# A minibinder against a Methanobrevibacter plasmid stabilization protein

The target is a plasmid stabilization system protein from Methanobrevibacter, and the binder has 92 residues.

Target sequence: MSLKKDTYNITLTPSADKYLKHLSKRNKDDVKRIIDTIKEIPDNQYNYKSLEGKFKGAKRARTGDYRIIFTINKKNKPFEIRIHEIGLRKNIYK

Starting design: SEEEEEDAAALAELKRLLAKAKNAKSYSTSFSITVAYDDDSPDGKPKVTASVTVVIDGTTYTVSVFGSSAAVEQFLIVAGFEDEMEEEAAAQ

The binder's first strand pairs with a target strand, its I33, V35 and Y37 making backbone hydrogen bonds to target I10, Y8 and D6. Its second helix lies along the target's lysine-rich helices, near K21, K25, K28 and I35.

All structures and binding outcomes here come from computation, and none has been measured. Each round mutates the best design so far, called the reference, and is compared with it.

## Round 1: V to H at position 35, A to H at position 36

In the binder's first strand, V35 pairs with target Y8 and touches P42, while A36 rests against target T7. The pair is predicted to be severely damaging. No reliable pose emerges, so new contacts cannot be described. Bulky, polar histidines may crowd the strand pairing.

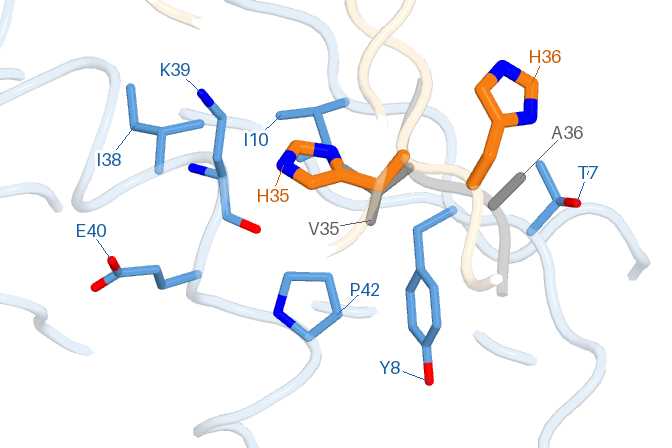
V to H at positions 35 and 36, laid onto the earlier pose, with old side chains gray, new ones orange and target residues, including T7, Y8 and P42, blue. The close-ups each come from a single predicted structure, whose polar contacts are dashed; the text follows the consensus of the predictions, so the two can differ.

## Round 2: A to E at position 12

Binder A12, in the first helix, has no lasting contact with the target. The mutation is predicted to be tolerated, without gain, and is not kept. Glutamate finds no partner either, which probably explains the indifference.

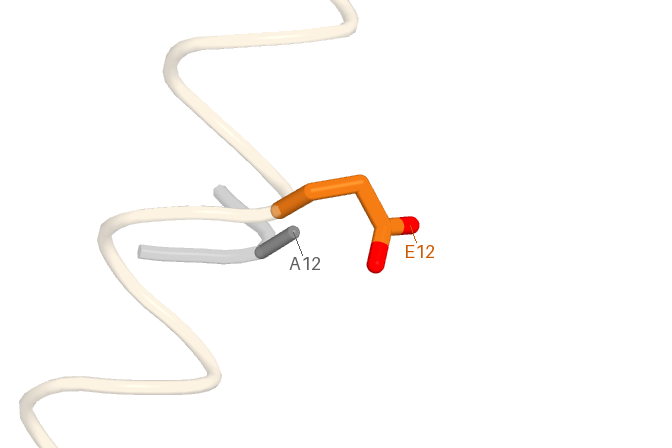
A to E at position 12, with no target residue close enough to draw.

## Round 3: F to P at position 31

F31, in the binder's first strand, lies against target L12. The variant scores plainly below the reference. Proline touches target D17 instead, and the binder's second helix loses contacts with target I35 and K28. Removing the aromatic ring probably costs a useful hydrophobic fit.

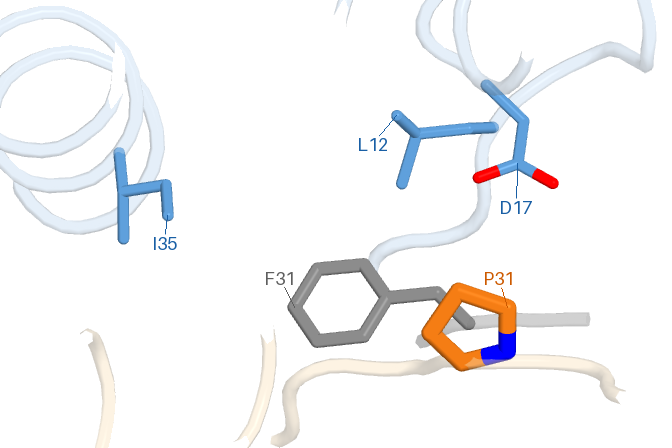
F to P at position 31, with target L12, D17 and I35.

## Round 4: A to S at position 79

A79, in the binder's second helix, only grazes target K21. Serine is expected to enhance affinity greatly, and this variant becomes the reference.

S79 settles against target K21 and the pose shifts. Binder S68 takes over from S69 in hydrogen bonding to target D36, and binder D39 reaches target S2. A small polar group may suit the lysine's surroundings, but the gain could owe more to the repositioning.

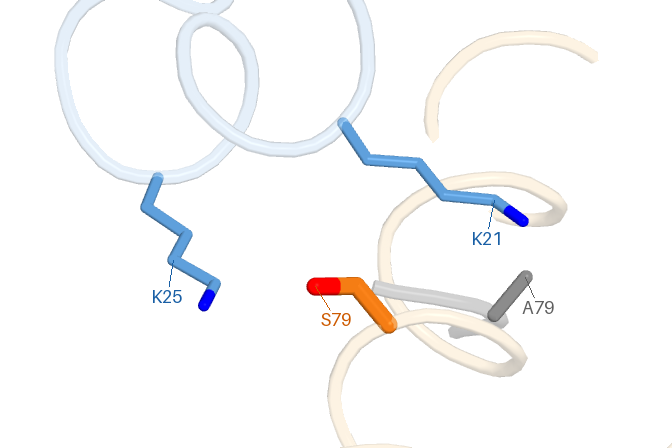
A to S at position 79, with target K21 and K25.

## Round 5: S to D at position 68

S68, in the binder's second helix, touches target K32 and hydrogen bonds to D36 and K39. The variant scores level with the reference, which stays. Aspartate forms a salt bridge with target K39 but sits near the like-charged D36, so attraction and repulsion may cancel.

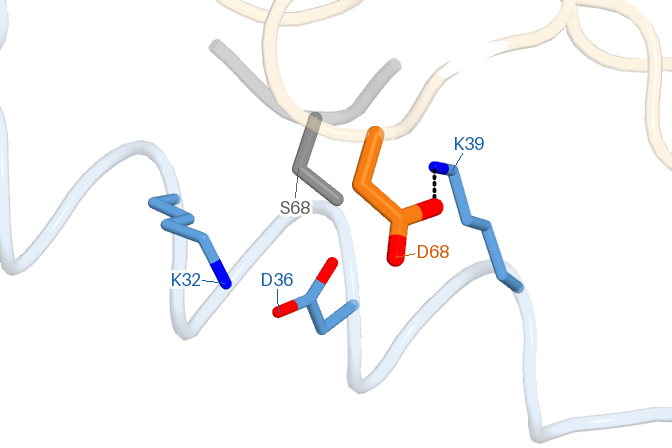
S to D at position 68, with target K32, D36 and K39.

## Round 6: S to P at position 68, L to F at position 76

Binder S68 hydrogen bonds to target D36 and K39, and L76, further along the helix, meets target S24 and K28. Together the mutations are expected to reduce affinity sharply.

Proline, lacking a hydroxyl, holds no contact. The pose shifts, putting F76 against target L20, K21, V31 and I35. Either the lost bonds or the displaced helix could be responsible.

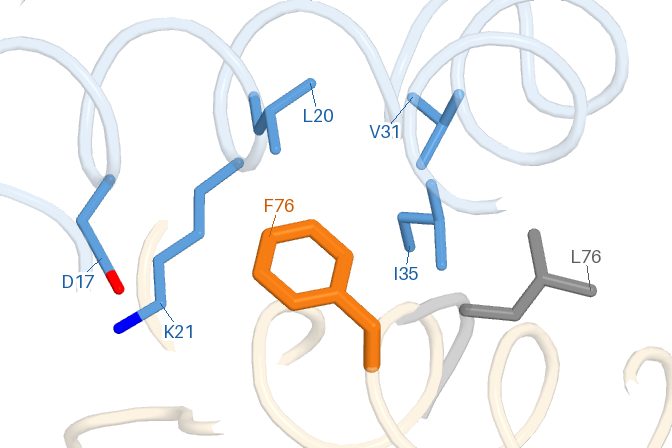
L to F at position 76, the old binder laid onto the new pose, with target L20, K21, V31 and I35.

## Round 7: F to M at position 31

Binder F31 still rests its ring on target L12. Methionine is predicted to be highly damaging. It merely brushes target I10, T11, L12 and D17, and the pose moves. Taken with the proline result, this suggests that a broad, rigid ring fits here better than a flexible hydrophobic chain.

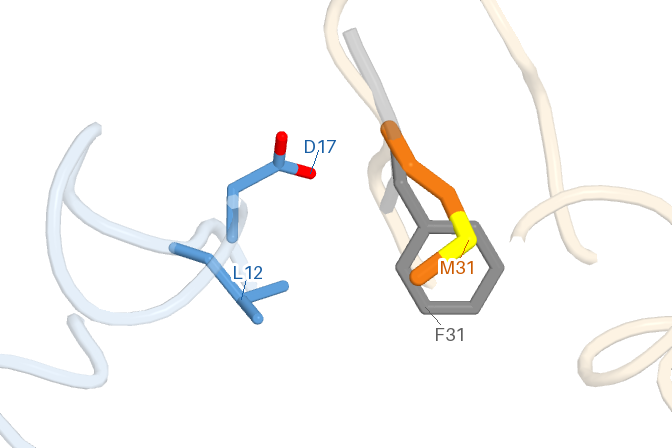
F to M at position 31, with target L12 and D17.

## Round 8: S to T at position 32, L to F at position 76

The binder's strand residue S32 skims target I10 and T11, while L76 contacts target S24 and K28. This combination scores far below the reference.

Threonine remains marginal to the interface. F76 again moves, to target L20, K21 and I35, and binder S68 loses its bond to target D36. The shifted pose may be the cost, though neither mutation is tested alone.

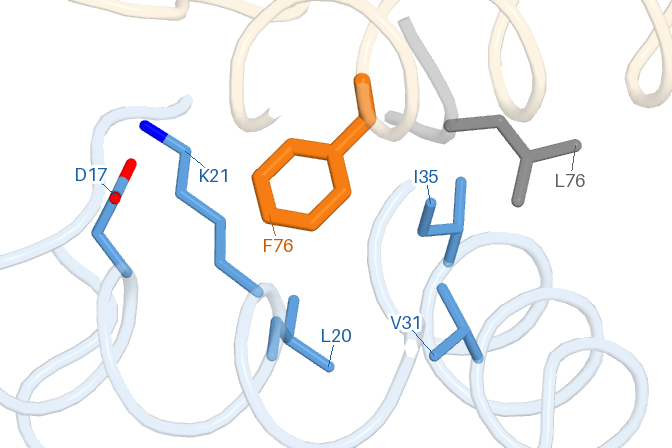
L to F at position 76, the old binder laid onto the new pose, with target L20, K21 and I35.

## Round 9: A to F at position 50, L to F at position 76

A50, in the binder's second strand, makes no steady target contact, and L76 lies by target S24 and K28. A large drop in affinity is expected.

F50 also stays clear of the target. In a shifted pose, F76 meets target L20, V31 and I35, while binder F75 loses L20. The neighboring rings may be competing for one hydrophobic patch.

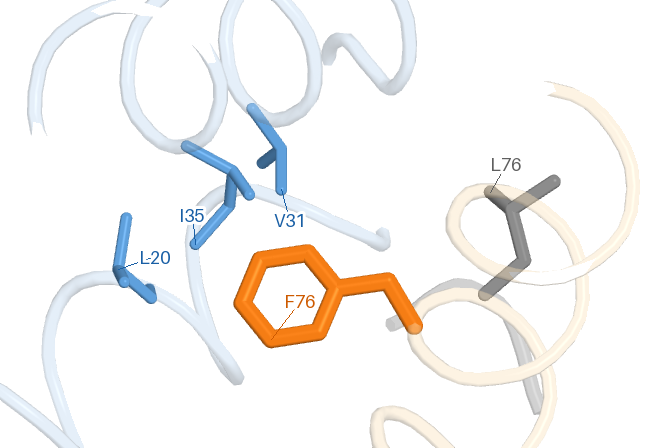
L to F at position 76, the old binder laid onto the new pose, with target L20, V31 and I35.

## Round 10: V to L at position 48, E to Q at position 82

V48, in the binder's second strand, touches target K39, and E82, in its second helix, forms a salt bridge with target K21. The variant falls far below the reference in predicted affinity.

Leucine still reaches target K39, but glutamine has no partner, the pose shifts and binder F31 leaves target L12. The extra bulk may disturb the strands, though the two mutations cannot be separated.

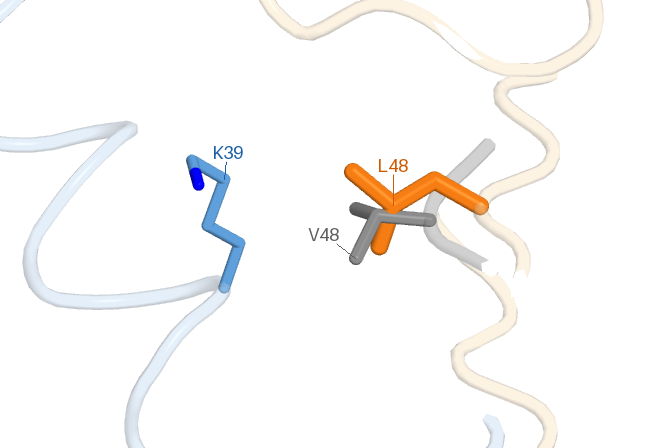
V to L at position 48, with target K39.

## Round 11: V to A at position 48, F to K at position 75

Binder V48 contacts target K39, while F75, in the second helix, nestles among target L20, K21 and I35. These mutations are predicted to be very damaging.

Alanine keeps the K39 contact, but lysine engages nothing, and binder Y37 loses its backbone bond to target D6. A positive charge probably suits this hydrophobic, lysine-rimmed patch poorly, although the smaller residue at 48 may contribute.

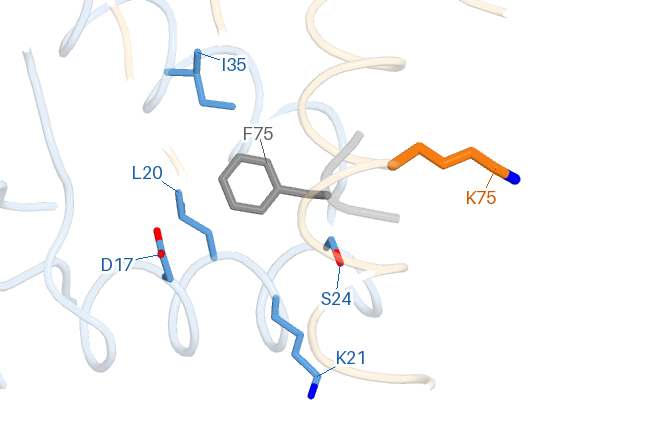
F to K at position 75, with target L20, K21 and I35.

## Round 12: V to Y at position 78

V78, in the binder's second helix, leans on target K21. With tyrosine, the design scores far below the reference. The new ring makes no stable contact and the pose changes, suggesting that it cannot fit where valine does.

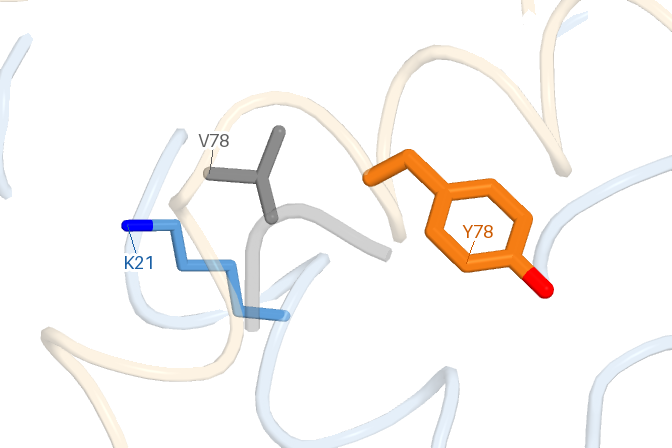
V to Y at position 78, with target K21.

## Round 13: I to M at position 33, E to P at position 82

Binder I33 pairs with target I10 and touches I10 and K39, while E82 bridges to target K21. The pair is expected to reduce affinity greatly.

Methionine keeps the backbone bond but turns toward target I35 and I38, and proline makes no contact. Losing a strand-favoring branched residue and putting proline into a helix are both plausible costs.

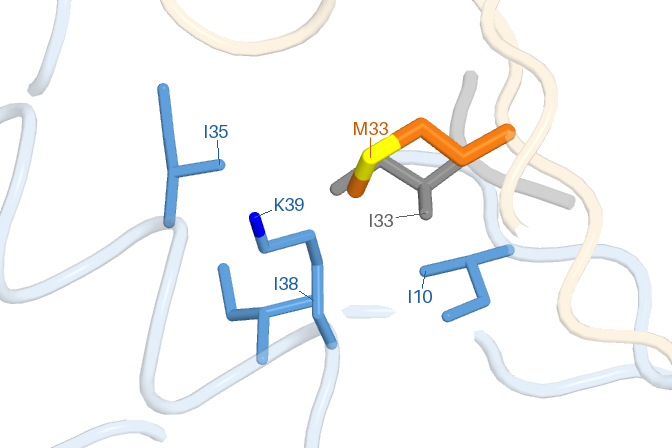
I to M at position 33, with target I10, I35, I38 and K39.

## Round 14: V to L at position 35, F to W at position 75

Binder V35 pairs with target Y8 and touches P42, and F75 meets target L20, K21 and I35. Enlarging both is predicted to be strongly damaging.

Leucine adds contacts with target I10 and K39, while tryptophan trades target I35 for L12. Binder I33 loses target K39, and binder S68 its bond to D36. One or both larger residues may overfill an already snug interface.

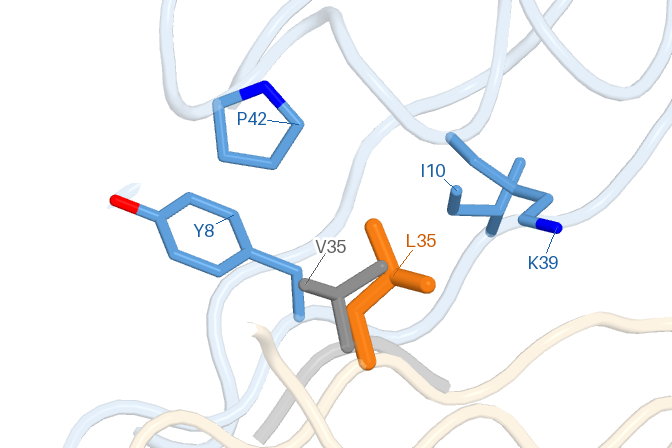
V to L at position 35, with target Y8, I10, K39 and P42.

## Round 15: S to E at position 69, L to F at position 76

In the binder's second helix, S69 has no steady partner and L76 touches target S24 and K28. The combination is predicted to be clearly advantageous and becomes the reference.

E69 lies against target K32. This time F76 stays at leucine's site, covering target S24, K25 and K28. Binder A71 gains target I35, and binder E73 forms a salt bridge with target K28. Glutamate may steady the helix among the lysines, letting the ring rest on their hydrocarbon stems, but neither mutation can take sole credit.

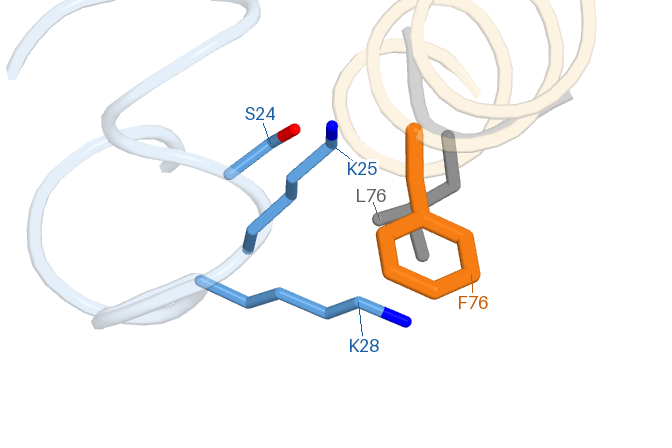
L to F at position 76, with target S24, K25 and K28.

## Round 16: I to F at position 33, Y to D at position 37

Binder I33 contacts target I10 and K39. Binder Y37 pairs with target D6, touches Y8 and P42, and hydrogen bonds to D43. This variant scores far below the reference.

F33 keeps target I10 and reaches L12 and I35, while binder F31 loses L12. Aspartate gives up the tyrosine's contacts and sits near the negative target D43. Crowding and repulsion may both contribute.

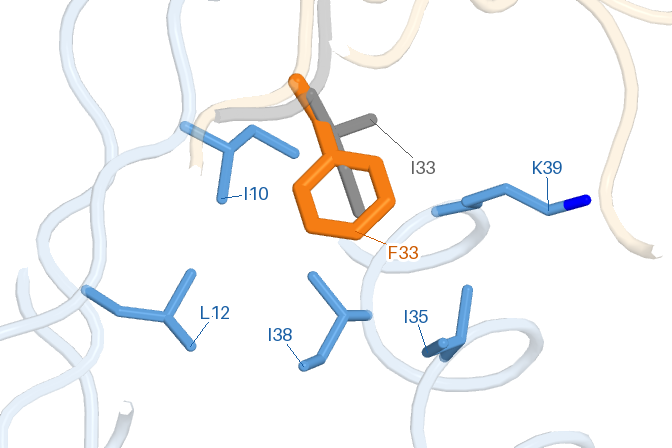
I to F at position 33, with target I10, L12, I35 and K39.

## Round 17: D to Q at position 39, E to L at position 82

The binder's loop residue D39 touches target K5, and E82 both touches and bridges to target K21. The pair is predicted to be tolerated, with no gain, so the reference stands.

Glutamine contacts target L3 and hydrogen bonds to its backbone, while leucine stays against target K21. The salt bridge seems dispensable, unless the new loop contact compensates for it.

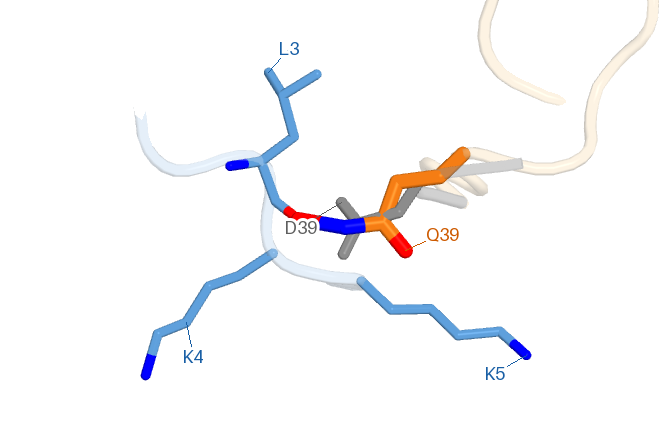
D to Q at position 39, with target L3, K4 and K5.

## The resulting design

The best design is that of round 15, carrying A to S at position 79, S to E at position 69 and L to F at position 76. It scores far above the start, and its interface is predicted with confidence.

Final sequence: SEEEEEDAAALAELKRLLAKAKNAKSYSTSFSITVAYDDDSPDGKPKVTASVTVVIDGTTYTVSVFGSEAAVEQFFIVSGFEDEMEEEAAAQ

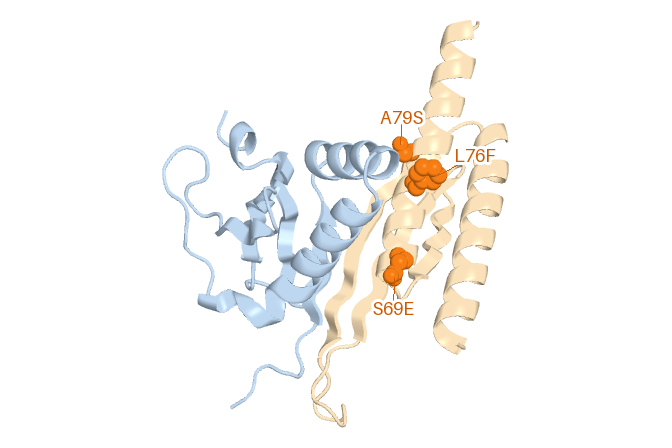
The final complex, with the target pale blue, the binder pale orange and the side chains that differ from the start as orange spheres.

## What this target wants from a binder

The predictions favor a strand paired with target D6, Y8 and I10. Along it, the best design keeps binder F31 against target L12, branched residues at 33 and 35, and Y37 beside target P42 and D43. Only position 31 is probed alone, and there phenylalanine outscores both alternatives.

They also favor a helix that sets binder F75 on target L20 and I35, with compact V78 and S79 beside target K21. Binder S68 hydrogen bonds to target D36 and K39, while the acidic binder residues E69, E73, E82 and D83 meet target K32, K28, K21 and K25. Phenylalanine at 76 is favored only alongside E69, where it stays over target S24, K25 and K28.

The computed losses argue against replacing the ring at 31 or putting a large ring at 78. Less firmly, since they come from paired mutations, they argue against resizing positions 33, 35 and 48, introducing proline into the contact helix, placing lysine or tryptophan at 75, or setting an acid beside target D43.